Interviewer: What is the target, and where does the binder sit on it?

Designer: It is the UPF0225 protein PuT2_08565 from Alcaligenaceae, or possibly one domain of it. The site is an aromatic-rich patch of helix and strand residues, bordered by charged side chains and loops. The binder is a 78-residue minibinder. Every structure and binding effect here is computed rather than measured.

Interviewer: The target sequence is: MKKKKATEGCPCGGLPTGSSYDRCCAKYIDAGHIAPSAEHLMRSRYTAYTLARADYLRASWHSDTRPTELVLDAPDAPHGTRWLGLTVHTFREIDDTHAEVSFTARYREAGRAHRLTETSRFIKENGQWLYVDGIIENAV

The starting binder is: DPFLDYIFGIIAYLLSGDKDLEKENEKIVKEAKNADEALDRIAVLVNNARTLDGFAKAELYHLIKVGRDYLEEMRRKQ

Co-folded model of the target and the binder:
Amino acid sequence: MKKKKATEGCPCGGLPTGSSYDRCCAKYIDAGHIAPSAEHLMRSRYTAYTLARADYLRASWHSDTRPTELVLDAPDAPHGTRWLGLTVHTFREIDDTHAEVSFTARYREAGRAHRLTETSRFIKENGQWLYVDGIIENAV
Amino acid sequence: DPFLDYIFGIIAYLLSGDKDLEKENEKIVKEAKNADEALDRIAVLVNNARTLDGFAKAELYHLIKVGRDYLEEMRRKQ
Repeated sequence: MKKKKATEGCPCGGLPTGSSYDRCCAKYIDAGHIAPSAEHLMRSRYTAYTLARADYLRASWHSDTRPTELVLDAPDAPHGTRWLGLTVHTFREIDDTHAEVSFTARYREAGRAHRLTETSRFIKENGQWLYVDGIIENAV
Repeated sequence: DPFLDYIFGIIAYLLSGDKDLEKENEKIVKEAKNADEALDRIAVLVNNARTLDGFAKAELYHLIKVGRDYLEEMRRKQ
């Protein structure tokens, strides 16, 4: 399935590619299924950002790095962020409980297109993958 | 300067989810000699933050750049 301005596709692009939200990230965000891999978790966290699901983002965040409150939007655009798409570059399982995912997320802010490229670390605790932190390319 | 106040206000809002970051930001803004120094120190604060993921940092980096670009423009008009 070719990517286009389809509102039915999962925001993360789908795993497998082209999967609808309901058959992809909704399983984790809405239905509470445990993500089966760090890549599934990473994709679901991207989708949660597009949906402003701060509850899911905090719940999937390792307690060492979890913010007390997650602030998602600026109170006065034009500096609000609109996420435009996700490309996952690599997924590396270090061992049964440690993984890394490298990705680029595209977004628009103040009318301009931007990119976030990150290699994120994930740890599995009590059967649940959790986001820890990441290394960002192009830091200010 | 109303535009700088606006930019620093958004930065403060985005940092308000972590009380330690919020306090450090307030201290930087109060103590910096000028807006350039404040933005540089805020960039370091953001870079080192343990409770900001890449999505949050990306928005803050953009605002810092907007502030820096504005200051450069103002210097050209002097």

The first round is Glu59→Pro, in the binder's fourth helix. What happens?

Designer: The modelled interaction gets much stronger, and Pro59 is carried forward. Glu59 sits close to the target's Glu109, putting two negative charges together. Proline is neutral and only grazes target Thr81 and Glu109. Relief of that repulsion is a likely reason, though proline's rigidity may also matter. Elsewhere, binder Asn47 gains a hydrogen bond to the backbone of target Val140.

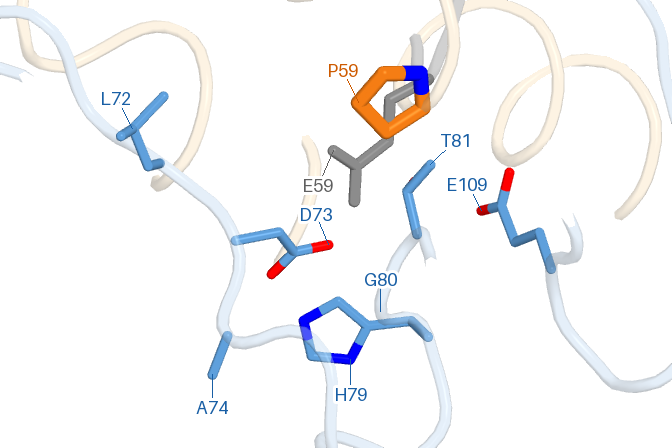
Glu59→Pro near target Thr81 and Glu109, with the old side chain gray, the new one orange and target residues blue. Throughout, dashed lines are the polar contacts of just the one model drawn; the text goes by what most predictions agree on, which may be fewer bonds.

Interviewer: What about Gly17→Arg, in a binder loop?

Designer: It makes a far poorer predicted binder than the best design so far. Gly17 forms a backbone-to-backbone hydrogen bond with target Glu69. Arginine loses that bond and rests against target Val71, while binder Tyr13 loses its own contact with that valine. The long side chain may be displacing its neighbour.

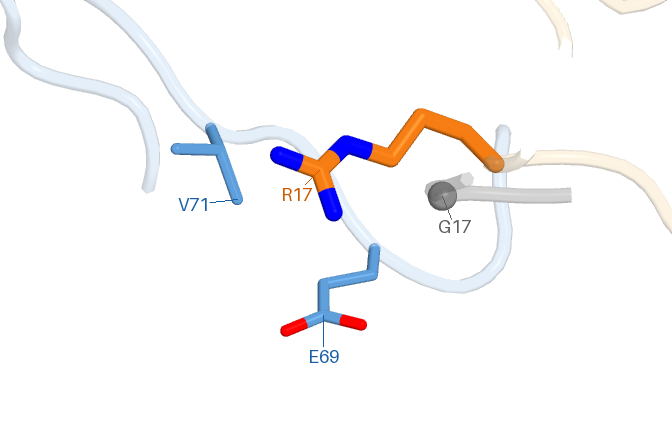
Gly17→Arg with target Glu69 and Val71.

Interviewer: And Gly54→Lys, in the fourth helix?

Designer: That design is far less likely to bind, by the model. The glycine backbone hydrogen-bonds to target Glu118, whereas the lysine variant has no reliably predicted placement. I infer that the helix approaches the target too closely here to fit a long side chain, even one whose charge complements glutamate.

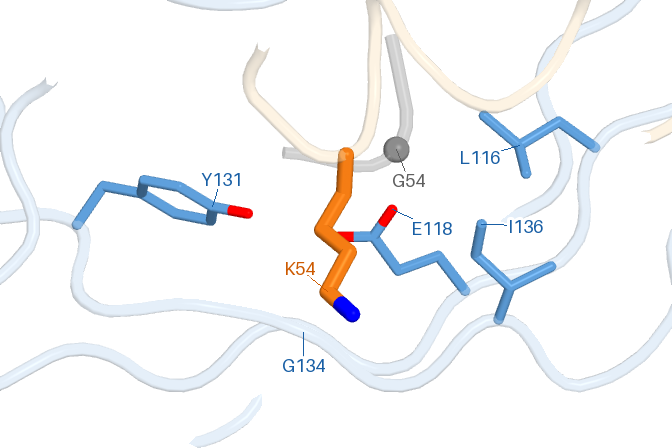
Gly54→Lys with target Leu116, Glu118, Tyr131 and Ile136.

Interviewer: How does Lys57→Ile fare, one turn along?

Designer: It is computed to be strongly unfavorable. Both side chains lie against target Ile136, so the contacts don't explain the drop. A hydrophobic neighbour alone is no guarantee that a more hydrophobic residue will help.

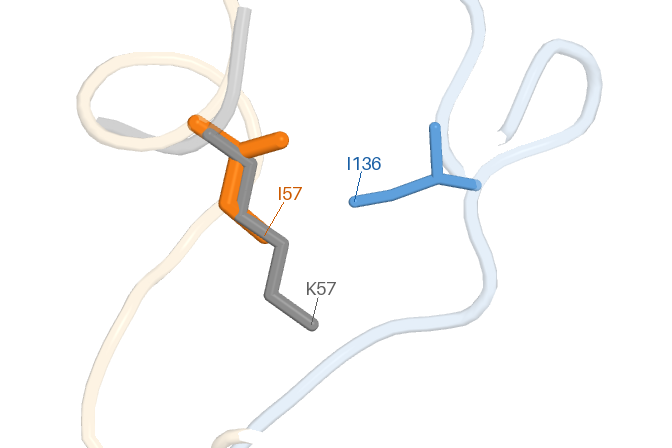
Lys57→Ile beside target Ile136.

Interviewer: Back in the loop, what does Gly17→Thr do?

Designer: The modelled interaction gets much weaker. Yet threonine keeps the backbone bond to target Glu69 and adds hydrogen bonds to the backbones of target Glu69 and Val71. Since arginine and threonine both do badly with different contacts, the loop may need a backbone shape that glycine adopts more easily.

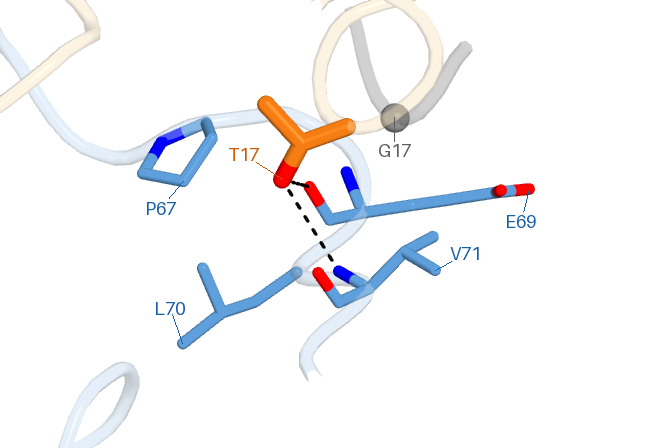
Gly17→Thr with target Glu69, Leu70 and Val71.

Interviewer: Next is Phe55→Trp, in the fourth helix. How does it compare?

Designer: By the model, it is much less likely to bind. Phe55 nestles among target Met42, Tyr46, Tyr49, Trp83, Phe103, Ala105 and Leu116, a hydrophobic pocket well suited to a phenyl ring. With tryptophan, no dependable arrangement of the complex emerges, which suggests that the larger ring is hard to accommodate.

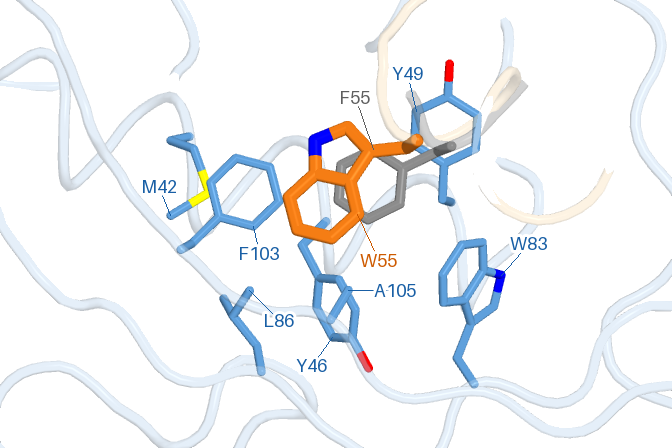
Phe55→Trp among target Tyr46, Tyr49, Trp83 and Phe103.

Interviewer: What comes of Tyr61→Val, further along that helix?

Designer: The modelled interaction is essentially unchanged, and the swap is not kept. Tyrosine lies across target Ile136, Ala139 and Val140, while valine reaches only Val140. Binder Asn47 also settles against Val140. Either that compensates, or the ring's wider coverage contributes little.

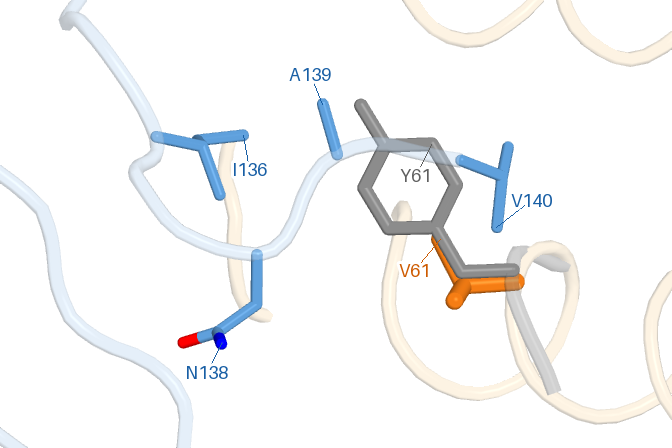
Tyr61→Val with target Ile136, Ala139 and Val140.

Interviewer: And Phe55→Ile?

Designer: This is a poorer predicted binder, so phenylalanine stays. Isoleucine still meets the target's pocket aromatics and Leu116, but no longer reaches Met42 or Ala105. A shorter, branched side chain probably fills the space less well, and it cannot make ring-to-ring interactions.

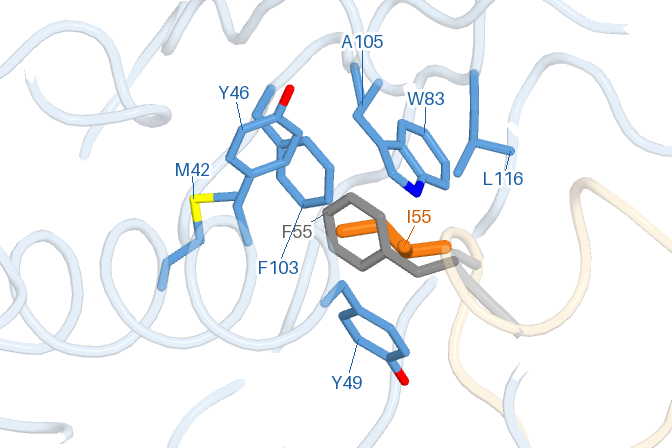
Phe55→Ile among target Met42, Tyr49, Trp83, Phe103 and Ala105.

Interviewer: What is the result of Lys57→Val?

Designer: The design becomes far less likely to bind, by the model. Lysine leans on target Ile136, but the valine variant cannot be placed with confidence. Valine and isoleucine both branch next to the backbone, which helices tend to disfavor, and both remove a positive charge. Either feature could lie behind their shared outcome.

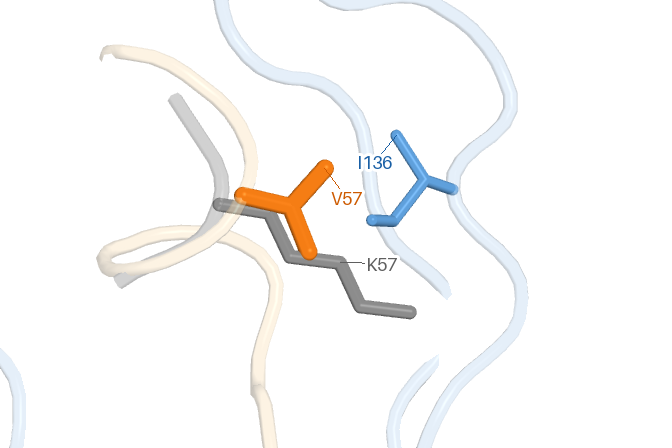
Lys57→Val beside target Ile136.

Interviewer: How about Leu52→Ile, in the loop before the fourth helix?

Designer: That swap is computed to be highly unfavorable. Either residue only brushes target Trp61, so the contacts offer no explanation. Moving the branch point might disturb the binder's own loop, but that is conjecture.

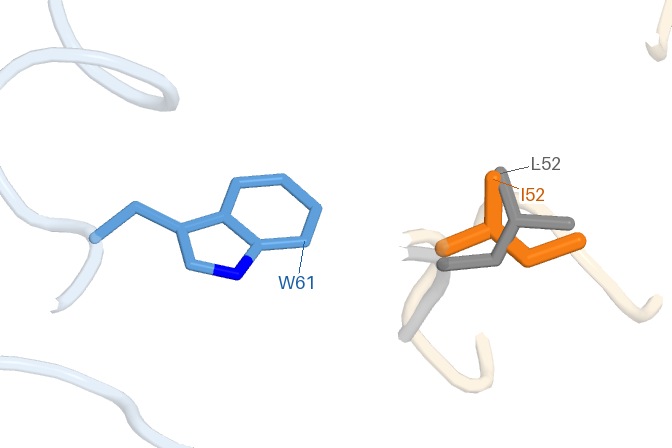
Leu52→Ile near target Trp61.

Interviewer: In the same loop, what does Asp53→Val do?

Designer: It gives a much poorer predicted binder. Asp53 forms a salt bridge with target Arg45, hydrogen-bonds to target Tyr49, and sits against that ring and the target's Trp61 and Tyr131. The valine variant's position on the target is uncertain. Its side chain can make neither polar interaction, so it probably removes an anchor.

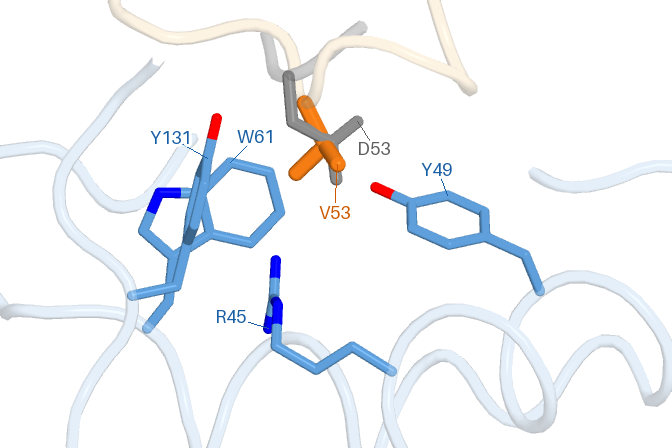
Asp53→Val with target Arg45, Tyr49, Trp61 and Tyr131.

Interviewer: The next round is His62→Gly, in the fourth helix. What happens?

Designer: It is computed to be favorable, and Gly62 joins Pro59 in the best design so far. Histidine presses against target Glu109, while glycine only skims target Tyr107, Glu109 and His114. Binder Ala58 gains a backbone hydrogen bond to target Tyr107 and contact with Leu116, and binder Pro59 now rests on Glu109. Removing bulk seems to let the helix seat more closely, although binder Gly17 loses its bond to target Glu69.

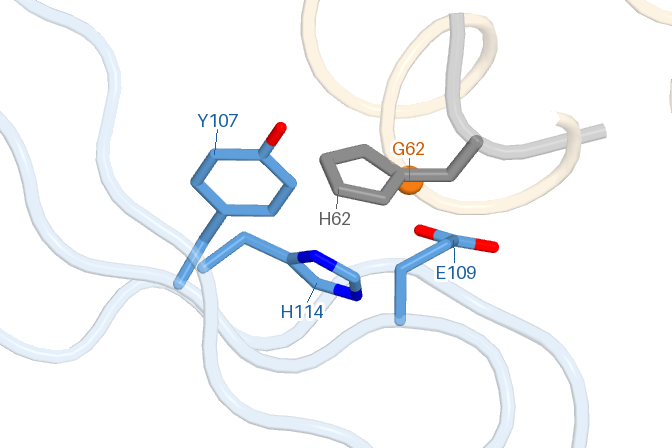
His62→Gly with target Tyr107, Glu109 and His114.

Interviewer: On that design, how does Tyr61→Phe do?

Designer: It is about equally likely to bind, by the model, so tyrosine stays. Phenylalanine covers the same target residues, Ile136, Ala139 and Val140, which suggests that the hydroxyl is dispensable. Binder Gly17 regains its bond to target Glu69, while binder Ala58 loses touch with target Leu116.

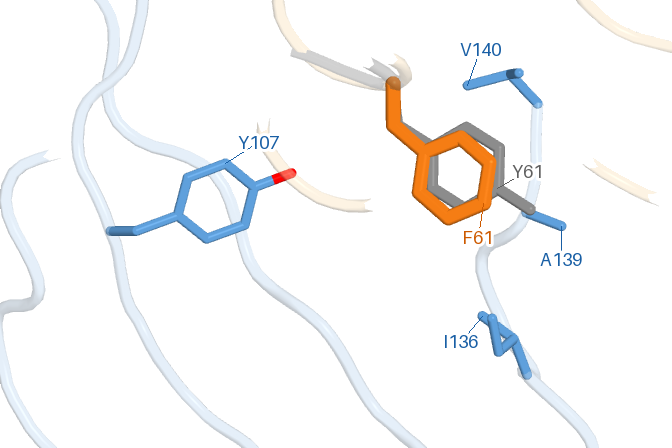
Tyr61→Phe with target Ile136, Ala139 and Val140.

Interviewer: What does Phe55→Trp do with Gly62 in place?

Designer: The modelled interaction gets weaker, and Phe55 remains. This time tryptophan does sit among the target's aromatics. It picks up target Met42 and Arg45 but gives up Leu116, as does binder Ala58. Taken with the isoleucine result, this suggests that the pocket is matched to phenylalanine's size and shape.

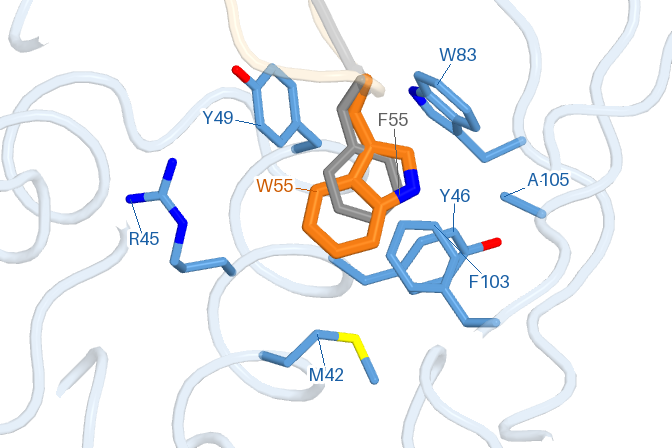
Phe55→Trp among target Met42, Arg45, Tyr49, Trp83 and Phe103.

Interviewer: And Ala43→Ser, in the third helix?

Designer: Predicted binding stays about level, and the swap is left behind. Alanine touches target Val140, whereas serine hydrogen-bonds to that residue's backbone. Trading a small nonpolar contact for a polar one appears to be an even exchange here.

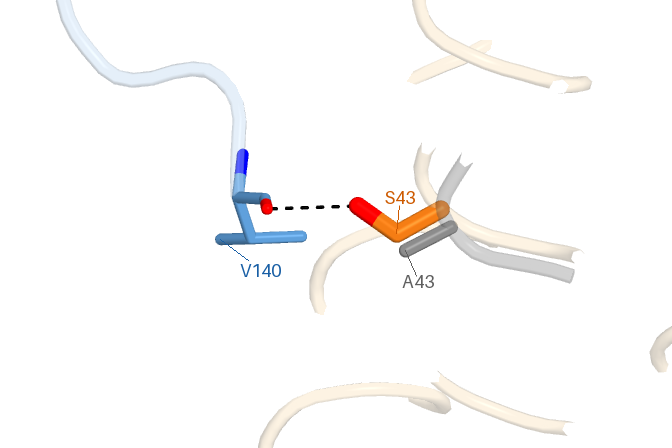
Ala43→Ser beside target Val140.

Interviewer: What about Ile10→Arg, in the first helix?

Designer: That makes a better predicted binder, and it is kept. In the best design so far, Ile10 has no consistent contact with the target. Arginine forms salt bridges with target Asp73 and Glu109 and a hydrogen bond to Thr81, so its length and positive charge appear to suit this acidic patch. Binder Tyr6 also gains contact with target Ala110, and binder Pro59 with target Thr81.

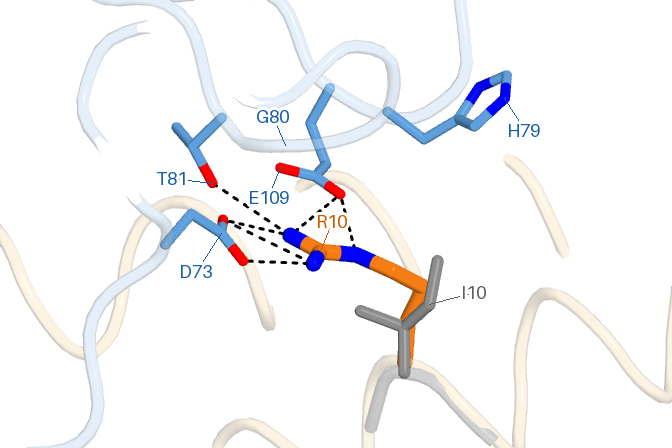
Ile10→Arg with target Asp73, Thr81 and Glu109.

Interviewer: Which design is best overall?

Designer: The one carrying Glu59→Pro, His62→Gly and Ile10→Arg. It is a far better predicted binder than the start, and its interface is modelled with confidence.

Its sequence is: DPFLDYIFGRIAYLLSGDKDLEKENEKIVKEAKNADEALDRIAVLVNNARTLDGFAKAPLYGLIKVGRDYLEEMRRKQ

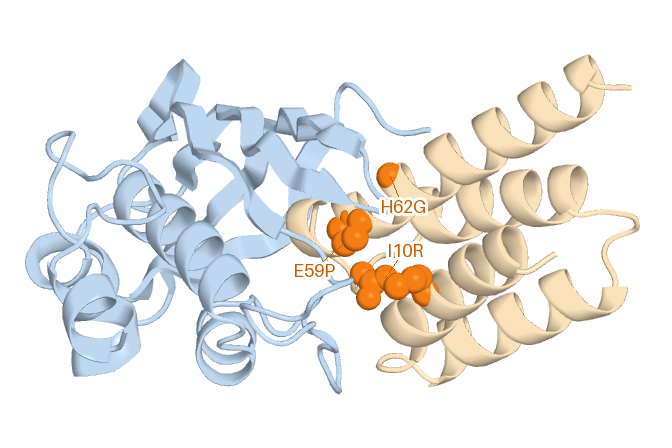
The whole final complex, with the target pale blue, the binder pale orange and the side chains that differ from the start as orange spheres.

Interviewer: So what does this target want from a binder?

Designer: The predictions favor an interface built on the binder's fourth helix and the loop leading into it. At its centre are an aspartate at 53 for target Arg45 and Tyr49, a glycine at 54 beside target Glu118, and a phenylalanine at 55 in the aromatic pocket. Around target Glu109, they favor a neutral proline at binder position 59, minimal bulk at 62, and an arginine at 10 that also reaches target Asp73. Binder positions 43 and 61, near the target's tail, tolerate the swaps tried.

The predictions argue against an acidic side chain facing target Glu109, a long one at binder position 54, a hydrophobic replacement at 53, or a larger or smaller residue at 55. They also favor keeping binder Gly17, Leu52 and Lys57, where side chains branched next to the backbone fare much worse, even when the target contacts look intact.